# Mutations in a nanobody modelled against a GCN5-related N-acetyltransferase

The target was a GCN5-related N-acetyltransferase from Salinibacter.

Target sequence: MTRQELNDEIEHLAKEVLPERAQQENYPVHFDHCFLRIAYDATVGGKWDESIDRPFKDNASTDQLETAKQRLEQMVEDPDLCHRLNEKSLEYR

Starting nanobody, numbered sequentially along the chain: QVQLQESGGGLVQPGGSLRLSCAASGTTSSINEMGWYRQAPGKERELVASIEIYDLTYYAESVEGRFTISRDNVKNTLYLQMNSLKPEDTAMYYCRDGRSRSWGQGTQVTVSS

This is the structural model for those sequences.
Amino acid sequence: MTRQELNDEIEHLAKEVLPERAQQENYPVHFDHCFLRIAYDATVGGKWDESIDRPFKDNASTDQLETAKQRLEQMVEDPDLCHRLNEKSLEYR
Amino acid sequence: QVQLQESGGGLVQPGGSLRLSCAASGTTSSINEMGWYRQAPGKERELVASIEIYDLTYYAESVEGRFTISRDNVKNTLYLQMNSLKPEDTAMYYCRDGRSRSWGQGTQVTVSS
Repeated sequence: MTRQELNDEIEHLAKEVLPERAQQENYPVHFDHCFLRIAYDATVGGKWDESIDRPFKDNASTDQLETAKQRLEQMVEDPDLCHRLNEKSLEYR
Repeated sequence: QVQLQESGGGLVQPGGSLRLSCAASGTTSSINEMGWYRQAPGKERELVASIEIYDLTYYAESVEGRFTISRDNVKNTLYLQMNSLKPEDTAMYYCRDGRSRSWGQGTQVTVSS
């Protein structure tokens, strides 16, 4: 997938899919930027903007964008994973 | 059934300051995830700042360093301290509860040039 296609899918997952799922299931956050924080931190294994310049979409590698997309997709299907990844994300900060 | 009431808007000169308040009712004993949005005429509503559990904050780049979000969990009130205001900050400001996705009625901020 191209960088643009990956970023479009990441945006769709964070702005539309996950917020809608969070109305139906017990998720730890409900805002798009919160889901992005969780996925980006999980991708780098730390506070992401300490290793990657803002914005993530322009400065992450294509492999990192693919990993971030996969984390968002996994969180759609697994609210408990979202809780665990959010706890780790909060610990980095 | 969360009800949100904004206040604190007004007319201010460039470089001035305002403090917005959002009183929440119908919630549990604490506010965990809330944000401030704004909408200028002819533009889409945009996120300005948010606050989560453990006081983790987020700011849009356009306001970072000038605006400060905070909350008082005893009063169930969200605040937005806005310093160094610019004409481009002119907008209707809304608070939003993340979990219920409820909006307040909005409070107008006008920064006159």

All structures and changes in binding described here were computed, and none was measured.

## CDR1 and its neighbouring loops

The first step combined T28I and R101G. The binder's Thr28 had no lasting target contact, while Arg101 in CDR3 lay against the target's Gln23. The pair was predicted to be neutral and was not kept. Neither new residue engaged the target, suggesting that the Arg101 contact mattered little in this design.

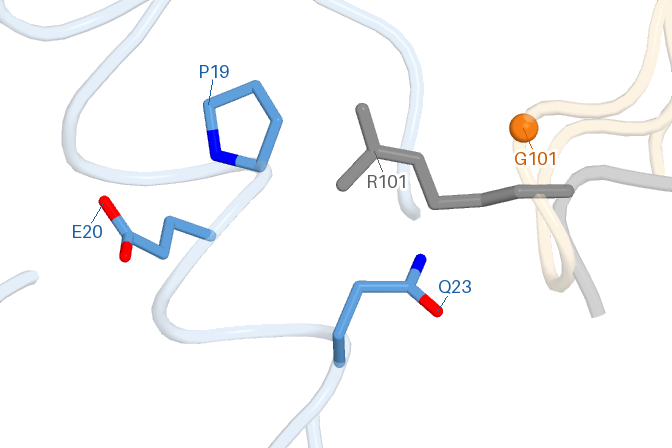
R101G near target Pro19, Glu20 and Gln23, with the old side chain in gray, the new in orange and target residues in blue. Dashes in these pictures mark polar contacts in a single prediction; the text counts only contacts that most of the models share.

Next came E33Y and R99Y. Glu33 in CDR1 rested on target Val29, His30 and Phe31, hydrogen-bonding to the His30 side chain and the backbone of His30 and Phe31; Arg99 in CDR3 also touched His30. The variant came out far behind in the prediction and was dropped. It could not be placed reliably, perhaps because tyrosine cannot reproduce a carboxylate's hydrogen bonds.

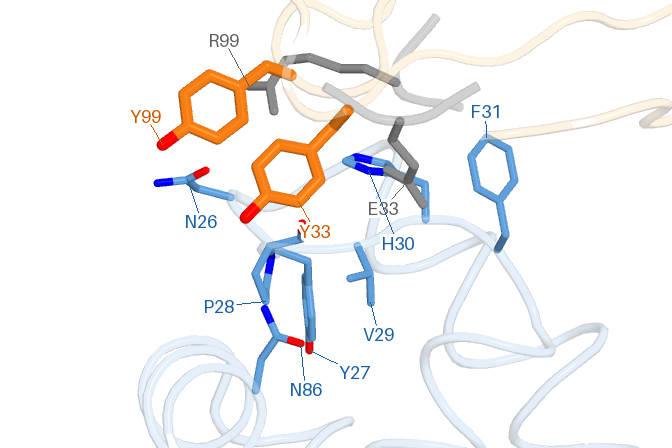
E33Y and R99Y around target Val29, His30 and Phe31.

The third step introduced N32K, E33D and I53K, replacing the uninvolved Asn32, the hydrogen-bonding Glu33, and Ile53 in CDR2, which grazed target Leu90. Together they were predicted to be beneficial, giving the best design so far. Asp33 kept the bonds to target His30 and the contact with Phe31, Lys53 formed a salt bridge with target Glu87, and Lys32 stayed free. The backbone of binder Ser100 also gained a hydrogen bond to target Gln23. These polar additions may have helped, but no mutation could be credited individually.

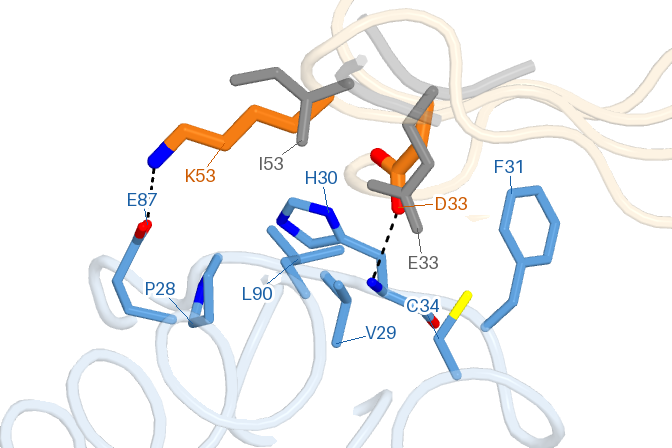
E33D and I53K with target His30, Phe31, Glu87 and Leu90.

## Around the target's Phe31 and His33

R96G removed a CDR3 side chain that lightly touched target Phe31. This was predicted to be deleterious, so arginine stayed. Gly96 made no stable contact, the binder's framework Leu47 moved from target His33 to Phe31, and the Ser100 hydrogen bond disappeared. Arg96 may therefore have helped position CDR3.

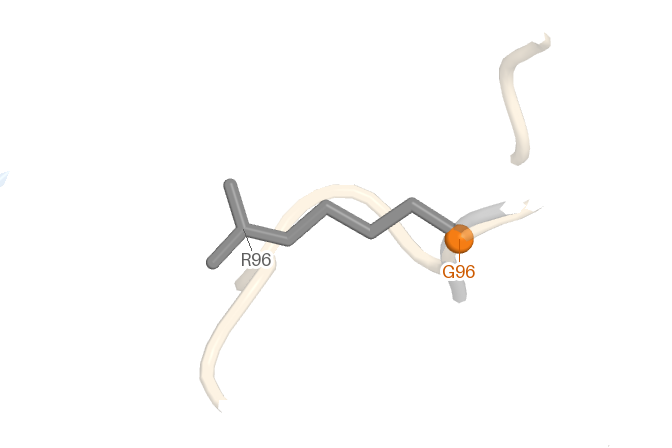
R96G, with the old binder laid onto the new pose and no target residue close enough to be drawn.

Two CDR2 mutations followed, S50V and D55G. Ser50 hydrogen-bonded to target His33, whereas Asp55 had no steady partner. The pair came out ahead in the prediction and was carried forward. Val50 traded the hydrogen bond for packing against target Phe31, Gly55 made no contact, and binder Tyr54 stopped packing against target Leu90. Either the hydrophobic contact or a more accommodating turn at glycine could have been responsible.

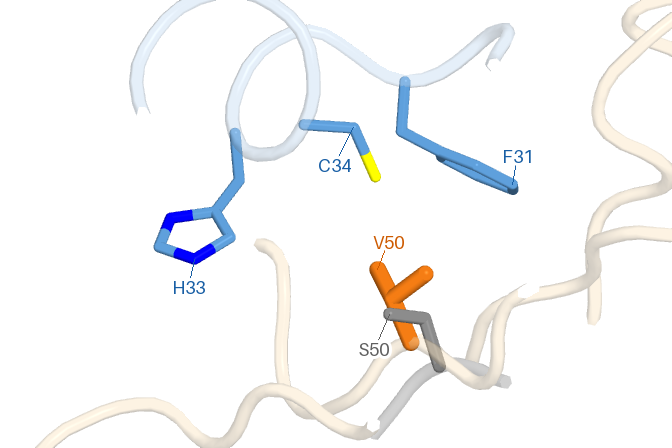
S50V beside target Phe31, His33 and Cys34.

## The CDR3 loop

R101M replaced the arginine lying against target Gln23. It was predicted to be strongly deleterious and was discarded. Methionine still reached Gln23, but the neighbouring Ser100 lost its hydrogen bond. Since glycine had been tolerated before that bond appeared, Arg101 may have become important by supporting the newer loop arrangement.

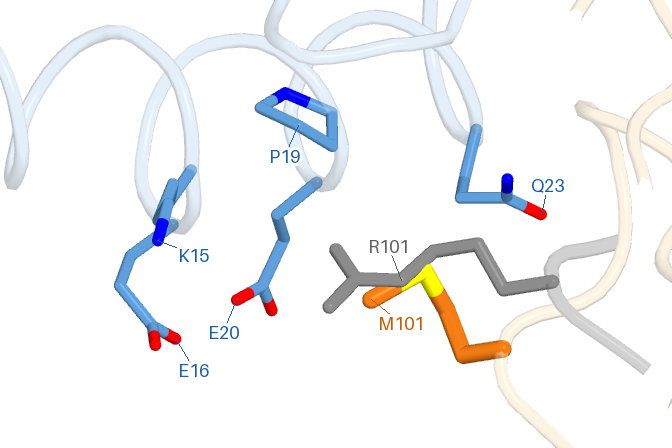
R101M near target Glu16, Glu20 and Gln23.

R99K exchanged one positive side chain for another where Arg99 rested on target His30. In the prediction it came out ahead, becoming the best design so far. Lys99 retained that contact and added hydrogen bonds to the backbone of target Ala22 and Glu25. Its compact amino group probably suited these carbonyls at the end of a helix better than the broad guanidinium group had.

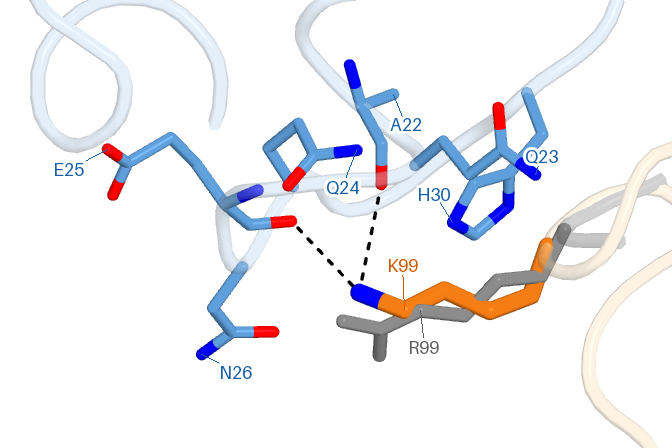
R99K with target Ala22, Glu25 and His30.

The next step paired R96F with K99T. Arg96 now packed against target Phe31, and Lys99 held the contacts just described. The combination was predicted to be highly deleterious and was set aside. Phe96 still met Phe31, but Thr99 only brushed target His30, apparently too short to reach the carbonyls. Binder Leu47 gained contact with Phe31, while Leu56 lost target Arg93 and Ser100 lost its hydrogen bond.

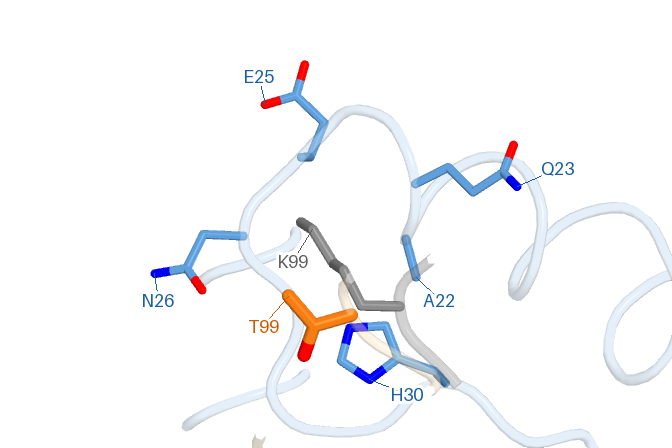
K99T near target Ala22, Glu25 and His30.

S100D altered the serine whose backbone bonded to target Gln23. It came out behind in the prediction, and serine was retained. Asp100 only skimmed Gln23, and binder Arg96 no longer packed against target Phe31. As the lost bond involved the main chain, the new carboxylate presumably acted by shifting the loop.

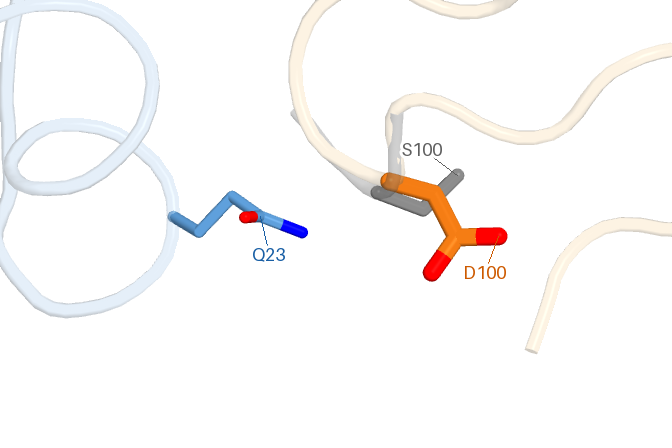
S100D beside target Gln23.

## CDR2 and CDR3 across the site

V50S and K53R were then made together. Val50 lay against target Phe31, and Lys53 by now had no steady contact. The step was predicted to be beneficial, and both mutations were kept. Ser50 regained its hydrogen bond to target His33 as binder Tyr58 lost one to that residue, while Arg53 remained free. Lys99 gave up its bonds to target Ala22 and Glu25 and settled against Gln23. These exchanges did not clearly explain the gain, but suggested that neither Val50 nor those Lys99 bonds were essential.

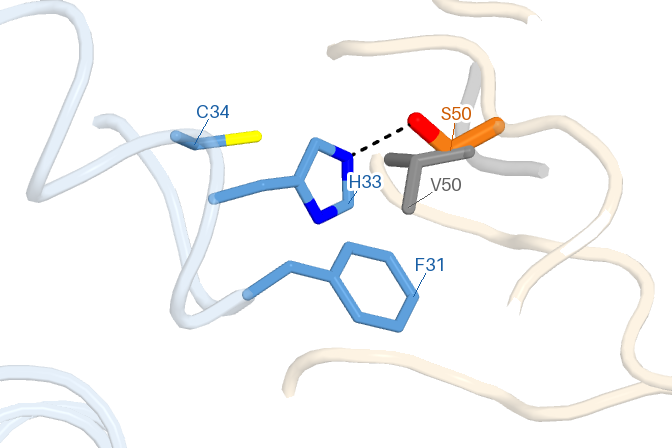
V50S with target Phe31, His33 and Cys34.

G98L and R101S changed a glycine that lightly touched target His30 and Phe31, and the arginine on target Gln23. This variant came out far behind the best design so far in the prediction and was not pursued. No dependable pose emerged. Leucine may have crowded the loop, or serine may have failed to support it.

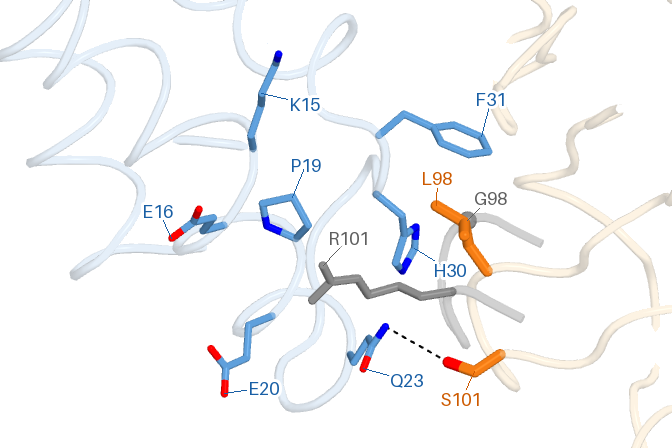
R101S and G98L with target Glu20, Gln23, His30 and Phe31.

Another step combined R53G, L56V and G98A. Arg53 had no lasting contact, Leu56 nestled against target Arg37, Leu90 and Arg93, and Gly98 grazed target His30 and Phe31. The set was predicted to be strongly deleterious and was rejected. Its placement was uncertain; valine's shorter reach and an added methyl group at position 98 were both plausible causes.

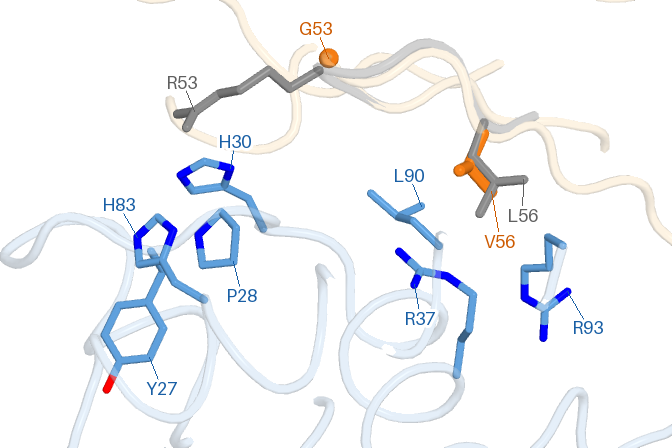
L56V and R53G with target His30, Arg37, Leu90 and Arg93.

Y58M, D97G and S100T replaced Tyr58, which leaned on target His33, Asp97, which brushed target Phe31, and Ser100, bonded to target Gln23. The prediction put this trio far behind, and it was abandoned. Without a trustworthy pose, loss of the aromatic ring could not be separated from a disturbance of CDR3.

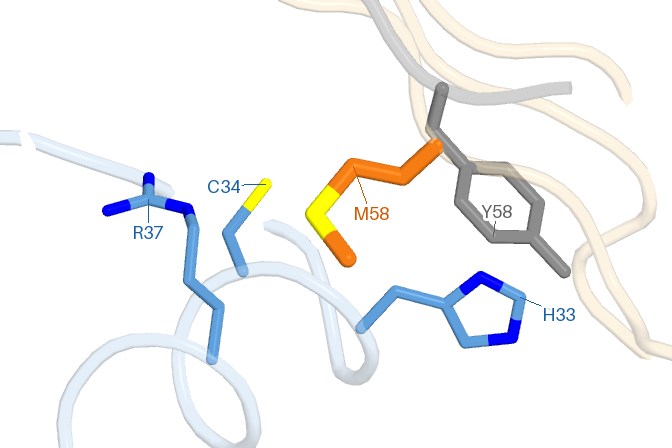
Y58M near target His33, Cys34 and Arg37.

S50A and S100Y changed two serines, hydrogen-bonded to target His33 and Gln23 respectively. They were predicted to be highly deleterious and were not adopted. Ala50 touched target Phe31, Tyr100 scarcely reached Gln23, and binder Arg53 gained contact with target Pro28. Arg96 and Lys99 stopped packing against Phe31 and Gln23, respectively. Because valine had been accommodated at position 50, displacement of CDR3 by tyrosine seemed the likelier cause.

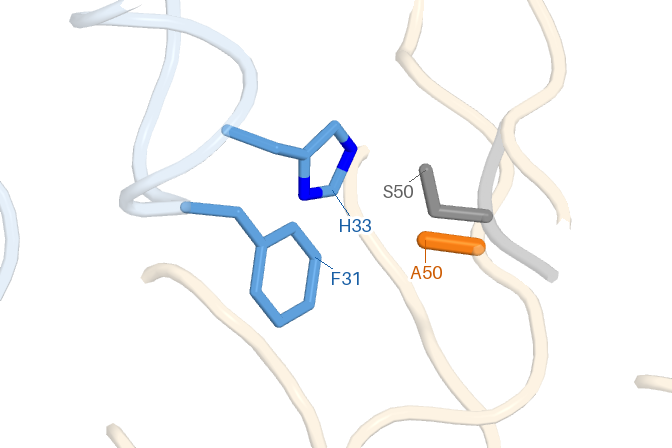
S50A beside target Phe31 and His33.

R53K, Y54Q and L56G altered the free Arg53, Tyr54 at the edge of target Leu90, and Leu56 on target Arg37, Leu90 and Arg93. The design came out behind in the prediction and was not taken forward. The new residues made only glancing contacts: Lys53 with target Pro28, Gln54 with Asn86, Glu87 and Leu90, and Gly56 with Leu90. Binder Glu52 gained contact with target Val29, which probably could not offset the missing leucine.

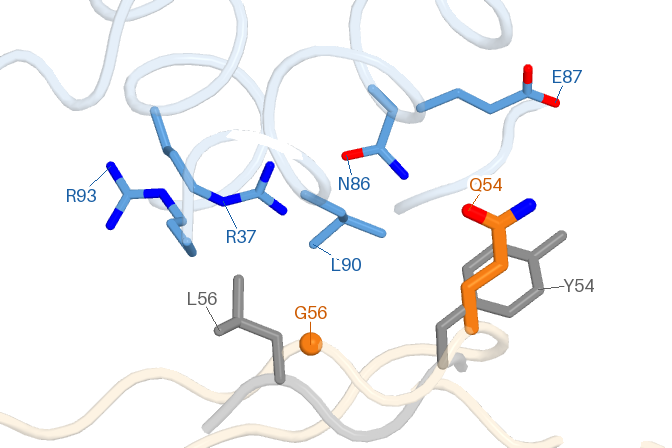
L56G and Y54Q with target Arg37, Asn86, Glu87, Leu90 and Arg93.

R53F, R96Y and R101L replaced three arginines: one free, one on target Phe31 and one on target Gln23. The combination was predicted to be strongly deleterious and was discarded. Phe53 found no partner, while Tyr96 and Leu101 kept the old contacts. Binder Ser50 gained contact with Phe31, and Lys99 left Gln23 to bond with the backbone of target Ala22. The Ser100 bond vanished again, suggesting that packing alone could not replace the CDR3 arginines.

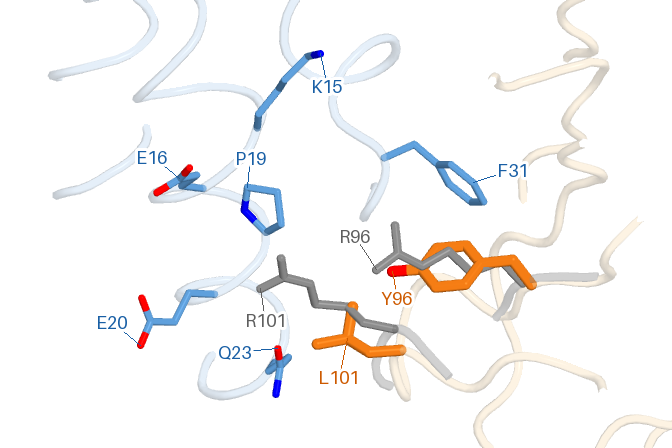
R101L and R96Y with target Glu20, Gln23 and Phe31.

## The interface as a whole

The best design overall arose from the V50S and K53R step and carried N32K, E33D, I53R, D55G and R99K relative to the start. It came out far ahead of the starting nanobody in the prediction, with a confidently modelled interface.

Final sequence: QVQLQESGGGLVQPGGSLRLSCAASGTTSSIKDMGWYRQAPGKERELVASIERYGLTYYAESVEGRFTISRDNVKNTLYLQMNSLKPEDTAMYYCRDGKSRSWGQGTQVTVSS

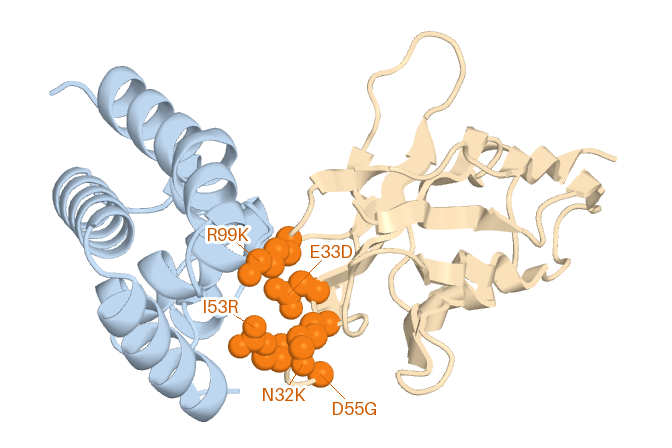
The final complex, with the target in pale blue, the binder in pale orange and side chains differing from the start as orange spheres.

The predictions favored a carboxylate at binder position 33, here aspartate, bonding to target His30. Target Phe31 was covered by binder Asp33, Tyr37 and Arg96, and target His33 by Leu47, Tyr58 and Ser50, although valine was also accommodated at 50. In CDR2, Glu52 paired with target Arg37, and leucine appeared to suit position 56, against target Arg37, Leu90 and Arg93. In CDR3, the models preferred lysine at 99, serine at 100 with its backbone bonded to target Gln23, and arginines at 96 and 101 that seemed to support that bond.

The predictions argued against uncharged replacements for those arginines once the bond had formed, and against aspartate at 100. On the weaker evidence of combined mutations, they also disfavored tyrosine at 33 or 99, bulkier residues at 98 or 100, and shorter ones at 56 or 99.